Antibody variants against N(4)-acetylcytidine amidohydrolase

A surface that mixes aromatic rings with amides and carboxylates poses a chemical problem: a binder must cover the nonpolar patches without leaving buried polar groups short of hydrogen-bond partners. This site on Gallibacterium N(4)-acetylcytidine amidohydrolase presented such a mixture, mostly on loops and helices. Every structure and every effect on binding described here came from computation rather than measurement.

Target sequence: MKEITFYQCFRENILNGSKTITIRDDSEKDFKIGSIIDVFTFEQHQWFAKIKILAVTPIQFSQLTEMHAQQENMTLTELKQVIRQIYPNVEQLFVIHYQLVSTDGVNER

Starting antibody Fv: VH: QVQLVQSGAEVKKPGSSVKVSCKASGYNFTKSGISWVRQAPGQGLEWIGGIRPRNDETNYNAKFQGRVTITVDKSTTTAYMELSSLRSEDTAVYFCARGPALRPFGALFVWGQGTTVTVSS VL: DIQMTQSPSSLSASVGDRVTITCKASQSIDDLLAWYQQKPGKAPKFLIYALFGDNSGVPDRFSGSGSGTDFTLTISSLQPEDFATYFCQQGYSNPATFGQGTKLEIK

Folding the sequences together gives this model.
């Protein structure tokens, strides 16, 4: 996979480093570790960053922890609600760990 | 930039069918859903149905079940809505809109310009 | 079907006023409510998705609040370009349903 999207409301937290993982279903699990990919907003498909994929780890919804919630910059209750609303009735998920590489800011390429 | 560009206005007789196209660009077509919404003159918005382009899964408003067919052509990134057995009450502006991949009835983030369909004898 | 009831159906206000529009669902829709703005002769435009709170990309004067059944769109300082009809929409269950709309007239 060469790109990933996030809802626009997550952009600020990705850029400031408070959101360092994303949790996806099976359709978005096939990222190569170490690859650098382009990041876009979901709504408008506007490029805003490059990230490096650090790990892709399978997880069941029932196994989500406070650590995952912290890395998502939300409470565990909020995280579970957001996931259920995006991925209704999905138990098998994938935690994608990433590192911000570059942004659309004036100081970076 | 995400764009949805619809086919032009249609004038139809009662009992006929109409097929409206919606050309999508600026995003990965199979990673979003497409919905169709109509608005009769001076009226509110009415959701017709939606499709997941990844697997052709459709959801229809029961009001239109049996008269509507929503399809996609992935090679041209185009969605279609065909409404049959047209009545004067089907006179409306028809919009396509892009939303979440897994909720075809979810929020609609980008809308097409609309296609006016007039049904008159 | 989940019924969405907006109030008021229309209102008039002056530039600079704070305007509040409400939307009530006939059953809980969690946070799966969207707000749209529609100007005459144009397609609706997405404004806010309650699930994700405040969305960047719209003017700061627009904000949404609420969960469950009761939702509010607030315009903190009305501008001339905010003349439009506003719709809420639930995306919780099939079929998606819209509120009847609120026509905002600016004097």
């Amino acid at each position: 996979m060469k790109e990933i999207t996030f809802y626009q409301c997550f952009r600020e937290n990705i850029l400031n480093g408070s959101k360092t993982i994303t949790i996806r279903d099976d359709s978005e699990k096939d990222f190569k570790i170490g690859s650098i990919i382009d990041v876009f907003t979901f709504e408008q498909h506007q490029w805003f960053a490059k990230i490096k994929i650090l790990a892709v780890t399978p997880i069941q919804f029932s196994q989500l922890t406070e650590m995952h919630a912290q890395q998502e910059n939300m409470t565990l209750t909020e995280l579970k609600q957001v996931i259920r609303q995006i991925y209704p009735n999905v138990e098998q998920l994938f935690v994608i760990h990433y590192q911000l590489v570059s942004t659309d800011g004036v100081n970076e390429r | 930039q995400v764009q949805l560009v619809q086919s032009g206005a249609e004038v139809k007789k009662p009992g006929s069918s109409v097929k409206v196209s919606c050309k999508a660009s600026g995003y990965n077509f199979t990673k979003s859903g497409i919905s169709w919404v109509r608005q009769a003159p001076g009226q509110g918005l009415e959701w017709i149905g939606g499709i997941r382009p990844r697997n052709d899964e459709t959801n229809y408003n029961a009001k239109f079940q049996g008269r509507v067919t929503i399809t996609v052509d992935k090679s041209t990134t185009t969605a279609y809505m065909e409404l049959s057995s047209l009545r004067s009450e089907d006179t409306a502006v028809y919009f396509c809109a892009r939303g979440p991949a897994l909720r075809p009835f979810g929020a609609l983030f980008v809308w097409g310009q609309g296609t006016t369909v007039t049904v008159s004898s | 079907d989940i019924q969405m009831t907006q109030s008021p159906s229309s209102l008039s206000a002056s530039v600079g006023d704070r305007v509040t529009i409400t939307c009530k669902a006939s059953q809980s829709i969690d946070d799966l409510l969207a707000w749209y703005q529609q100007k005459p002769g144009k397609a609706p435009k997405f404004l806010i998705y309650a699930l994700f709170g405040d969305n960047s990309g719209v003017p700061d004067r627009f904000s949404g609040s609420g969960s469950g059944t009761d939702f509010t769109l607030t315009i903190s300082s009305l501008q001339p370009e905010d003349f439009a009809t506003y719709f809420c929409q639930q995306g919780y269950s099939n079929p998606a349903t819209f509120g009847q709309g609120t026509k905002l007239e600016i004097k």

HC and LC mark the binder's heavy and light chains, each numbered sequentially rather than by an antibody scheme. Each round mutated the best design so far, called the template.

In the starting model, HC R98 hydrogen-bonded to the backbone of target F42 and E43, and HC F109 lay against both and against target Y7. HC R103, LC L32 and LC L51 gathered around target Q85.

In round 1, the HC K31S/G99Y change was predicted to hurt binding severely. HC K31 had grazed target M1, S27, E28 and F42, and HC G99 had grazed F42. The variant could not be placed reliably, so its contacts offered no way to divide the blame. The template stood.

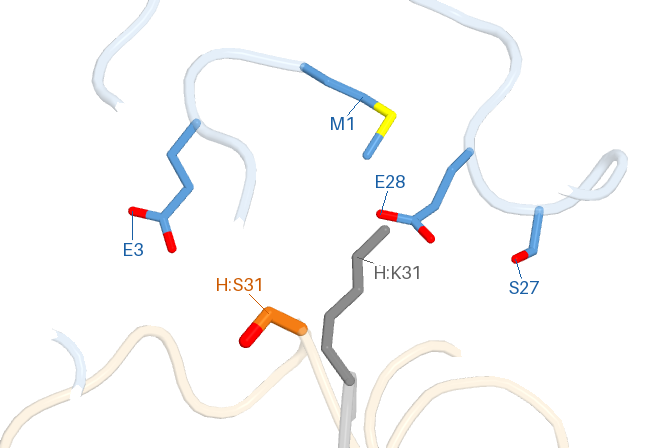
HC K31S near target M1, E3, S27 and E28, with the old side chain gray, the new one orange and target residues blue. In every panel, a dashed line is a polar contact in that particular model; a bond that most other predictions lack is treated as absent in the text.

In round 2, HC N28T with LC L51F appeared beneficial to predicted binding, and both were kept. HC position 28 only brushed target E3, before and after. In CDR-L2, leucine had rested on target Q85, whereas phenylalanine also reached V82. Broader coverage of that helix was a plausible cause, though neither mutation was tested alone.

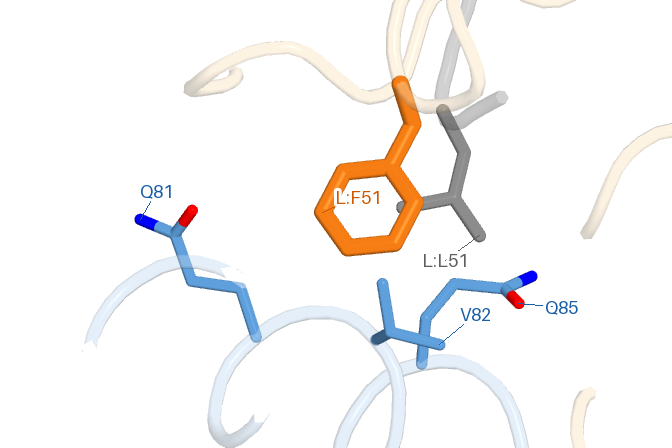
LC L51F beside target Q81, V82 and Q85.

Computationally, the round 3 binder carrying LC N94S bound comparably to the template, which was retained. Neither side chain at this CDR-L3 position made lasting contact with the target. A contact gained between HC V2 and target H45 brought no evident advantage.

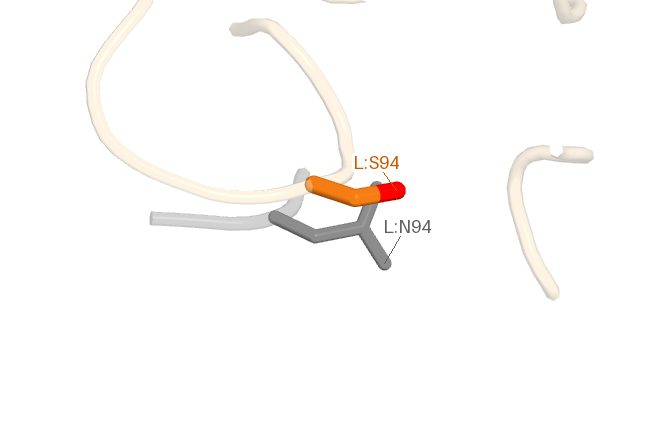
LC N94S, with no target residue close enough to draw.

Swapping in HC G99L and LC S56T in round 4 was expected to leave a much weaker binder, and both were dropped. The glycine had skimmed target F42, and the serine had hydrogen-bonded to target Q8. Both replacements added bulk, but no dependable model of the complex showed whether either caused crowding.

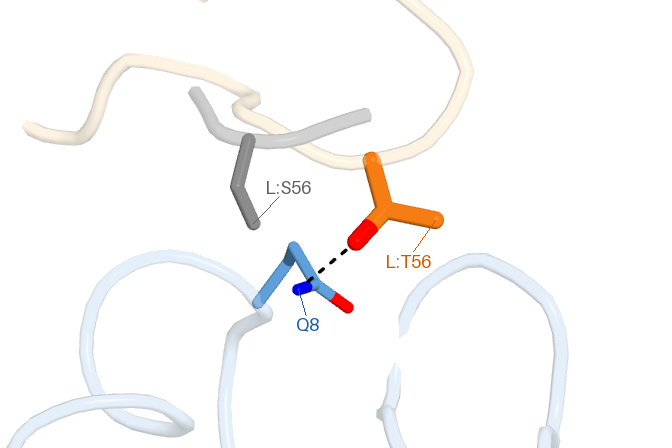
LC S56T beside target Q8.

HC Y27R, placed in the template in round 5, shifted predicted binding very unfavorably and was discarded. The CDR-H1 tyrosine had touched target H45 only lightly, and the variant's position was uncertain. So faint a contact hardly explained the loss. The ring may have supported its own loop in a way that flexible, charged arginine could not.

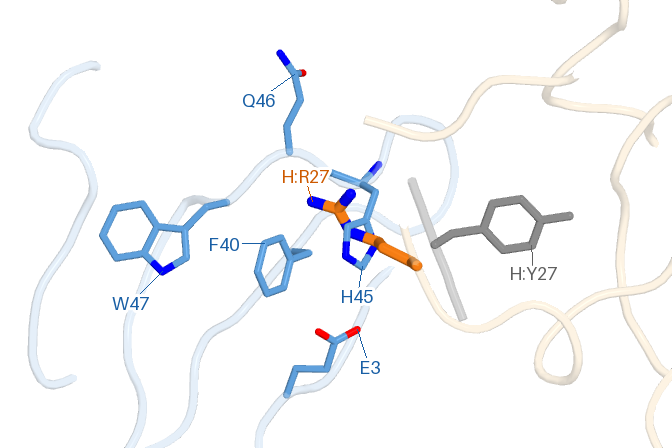
HC Y27R laid onto the template's pose, near target E3, F40, H45, Q46 and W47.

In round 6, the LC F52S/S56T change hurt modelled binding badly and was not kept. LC F52 had covered target Y7 and C9, while LC S56 had bonded to target Q8. No trustworthy pose emerged. Stripping a ring from a nonpolar patch could explain this, but LC S56T, shared with round 4, remained a suspect too.

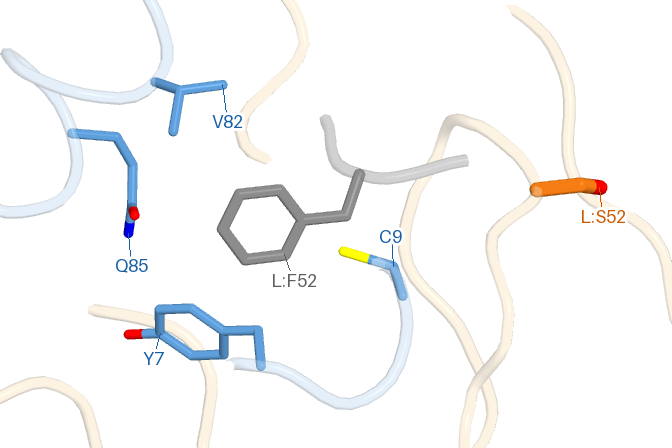
LC F52S laid onto the template's pose, near target Y7, C9, V82 and Q85.

In round 7, HC A101P/A107P appeared beneficial to computed binding and entered the template. Neither CDR-H3 alanine had steadily engaged the target. HC P101 now rested against target F42, HC P107 remained out of contact, and HC V2 gained packing with target H45. Proline restricts the backbone, so the pair may also have held the loop in a useful shape.

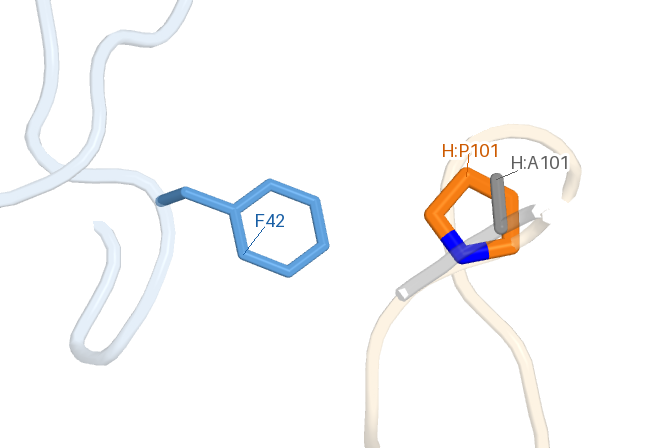
HC A101P beside target F42.

Computationally, the round 8 binder carrying HC G99A and LC F52L bound unfavorably compared with the template and was set aside. Alanine, like glycine, merely skimmed target F42. LC F52 had by now spanned target Y7, C9, F10 and I86, but leucine kept only Y7 and C9. LC F51 also lost a contact with target Q81. Either reduced nonpolar coverage or the added methyl group in CDR-H3 could have been responsible.

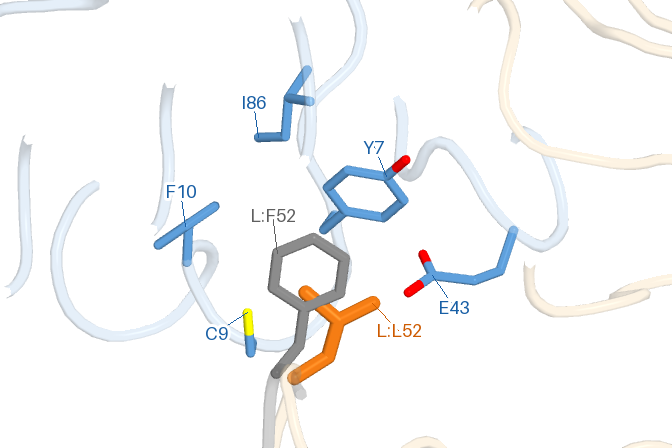
LC F52L among target Y7, C9, F10, E43 and I86.

Swapping in HC P100L in round 9 was predicted to leave a weaker binder, so proline stayed. It had lightly touched target Y7 and F42. Leucine settled against Y7, but HC F109 lost its own contact there, while LC F51 lost target Q81 and LC F52 lost target I86. A local gain seemed to have come at the expense of the surrounding fit.

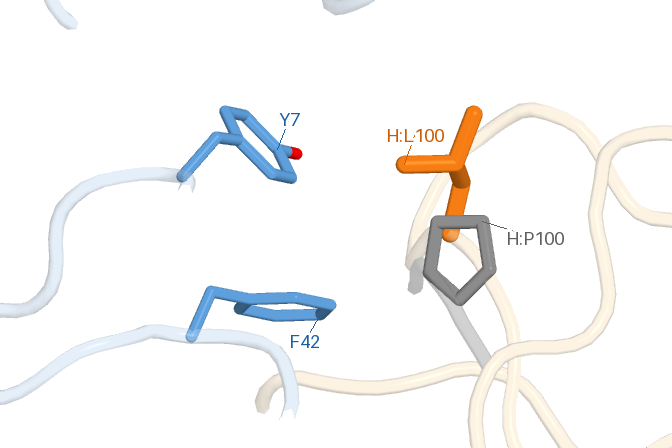
HC P100L beside target Y7 and F42.

HC G99Y, placed alone in the template in round 10, shifted predicted binding sharply for the worse and was rejected. Glycine had brushed target F42, yet the much larger tyrosine found no stable partner. LC D31 gained a hydrogen bond to target Q85, and LC F52 lost target I86. Every variant replacing this glycine had fared worse, suggesting that CDR-H3 needed its small size or backbone freedom, although only tyrosine was tested alone.

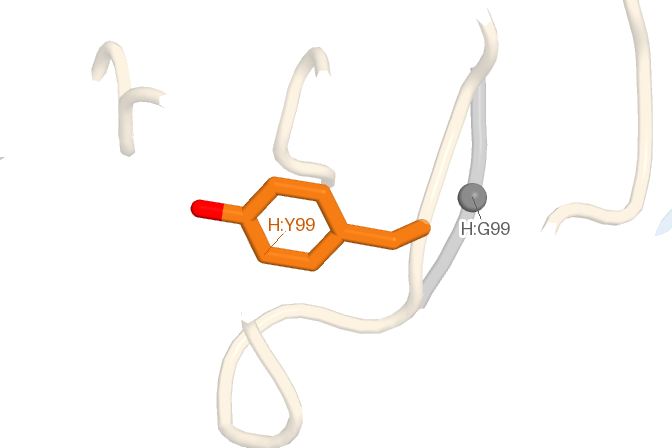
HC G99Y, with no target residue near enough to show.

In round 11, the HC R52N change helped predicted binding greatly and was carried forward. Neither residue at this CDR-H2 position steadily touched the target. Elsewhere, HC K31 gained a hydrogen bond to the backbone of target S27, and HC R54 formed a salt bridge with target D26, although LC F52 lost target I86. Removing a long, positive side chain may have let these other basic residues settle against the acidic target loop.

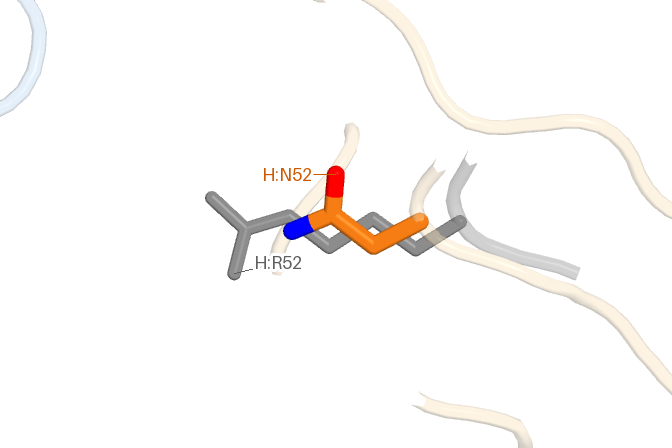
HC R52N, with no target residue within drawing range.

In round 12, LC L32S appeared beneficial to modelled binding and joined the template. The CDR-L1 leucine had leaned on target Q85, whereas serine hydrogen-bonded to it. Glutamine's amide can both donate and accept hydrogen bonds, so a small hydroxyl probably suited this spot better than a hydrocarbon.

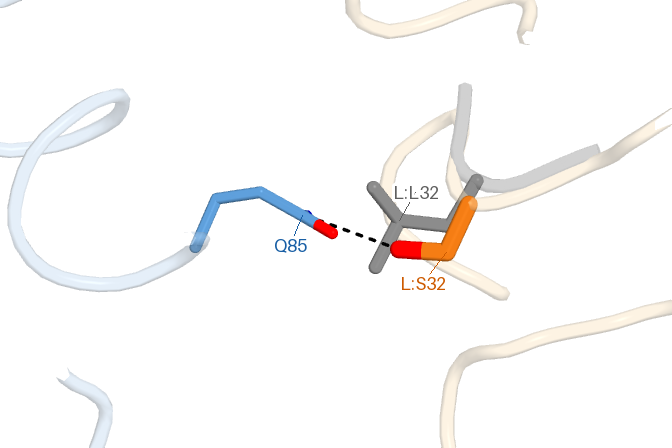
LC L32S beside target Q85.

Computationally, the round 13 binder carrying HC F109Y and LC F51L bound less favorably than the template, which stood. HC Y109 preserved the packing with target Y7, F42 and E43. LC L51 kept target Q85 but gave up Q81 and V82. HC R98 also lost its packing against target F42, and HC R103 lost a hydrogen bond to target Q85. Together with round 2, this suggested a preference for the ring at LC position 51, without clearing the added hydroxyl at HC position 109.

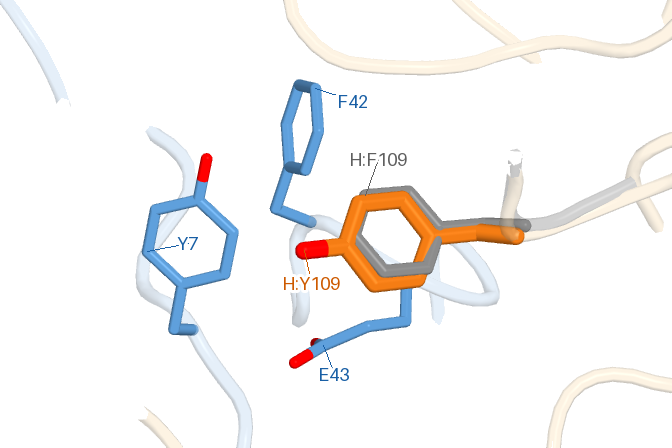
HC F109Y among target Y7, F42 and E43.

Swapping in HC R98L in round 14 was expected to leave a far weaker binder, so arginine remained. It had lain against target F42 and hydrogen-bonded to the backbone of F42 and E43. The variant had no reliable pose, but a leucine side chain cannot donate hydrogen bonds, a likely reason for the loss.

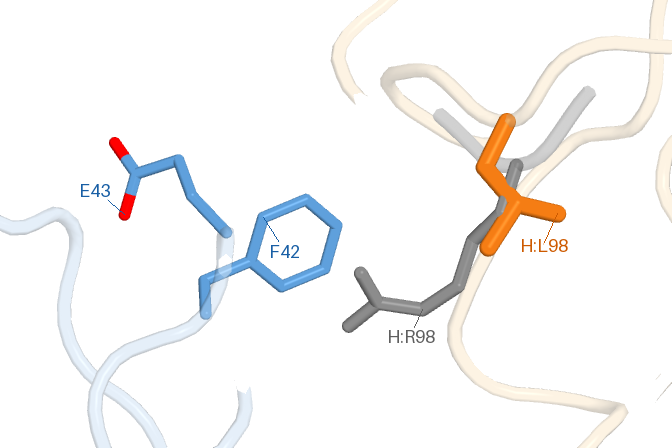
HC R98L beside target F42 and E43.

HC L102H/R103L, placed in the template in round 15, shifted predicted binding unfavorably and was not adopted. Histidine kept leucine's contact with target Y87 and added a hydrogen bond to target D25, while HC P101 regained packing against target F42. However, HC R103 had lain along target Q85 and bonded to its backbone and side chain, and its replacement scarcely reached that residue. That loss probably outweighed the gains.

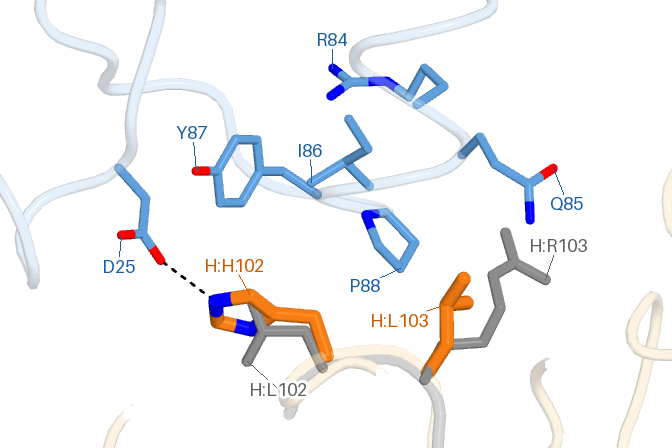
HC L102H/R103L near target D25, R84, Q85, I86, Y87 and P88.

The best design was therefore the round 12 variant, carrying HC N28T/R52N/A101P/A107P and LC L32S/L51F. It was predicted to bind far better than the start, and its interface was modelled with confidence.

Final sequence: VH: QVQLVQSGAEVKKPGSSVKVSCKASGYTFTKSGISWVRQAPGQGLEWIGGINPRNDETNYNAKFQGRVTITVDKSTTTAYMELSSLRSEDTAVYFCARGPPLRPFGPLFVWGQGTTVTVSS VL: DIQMTQSPSSLSASVGDRVTITCKASQSIDDSLAWYQQKPGKAPKFLIYAFFGDNSGVPDRFSGSGSGTDFTLTISSLQPEDFATYFCQQGYSNPATFGQGTKLEIK

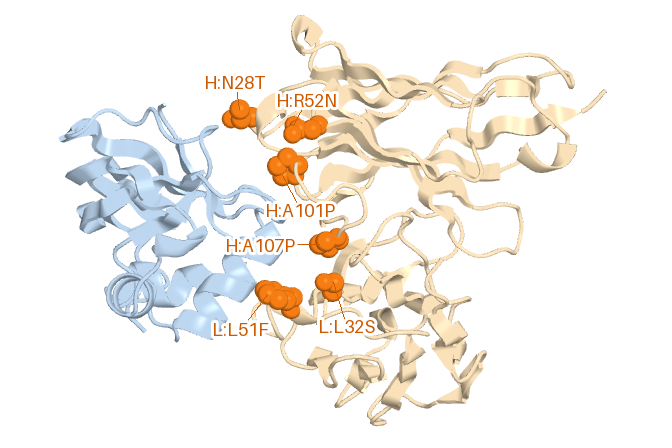
The final complex, with the target pale blue, the binder pale orange and side chains that differ from the start as orange spheres.

Overall, the predictions favored aromatic rings over the target's nonpolar surfaces: HC F109 on Y7 and F42, LC F52 on Y7 and C9, and LC F51 along the helix at V82. They favored hydrogen-bonding side chains beside those rings, with HC R98 at the backbone of target F42 and E43, and HC R103, LC S32 and LC Y49 around target Q85. Basic HC R54 and HC K31 engaged target D26 and S27, aided by asparagine rather than arginine at HC position 52.

The predictions also favored keeping residues that may shape the loops, namely HC Y27, G99 and P100 and the HC P101/P107 pair. They argued against bulk at HC position 99, against replacing the CDR-H3 arginines with leucine, and against gaining a local contact at the cost of established ones nearby.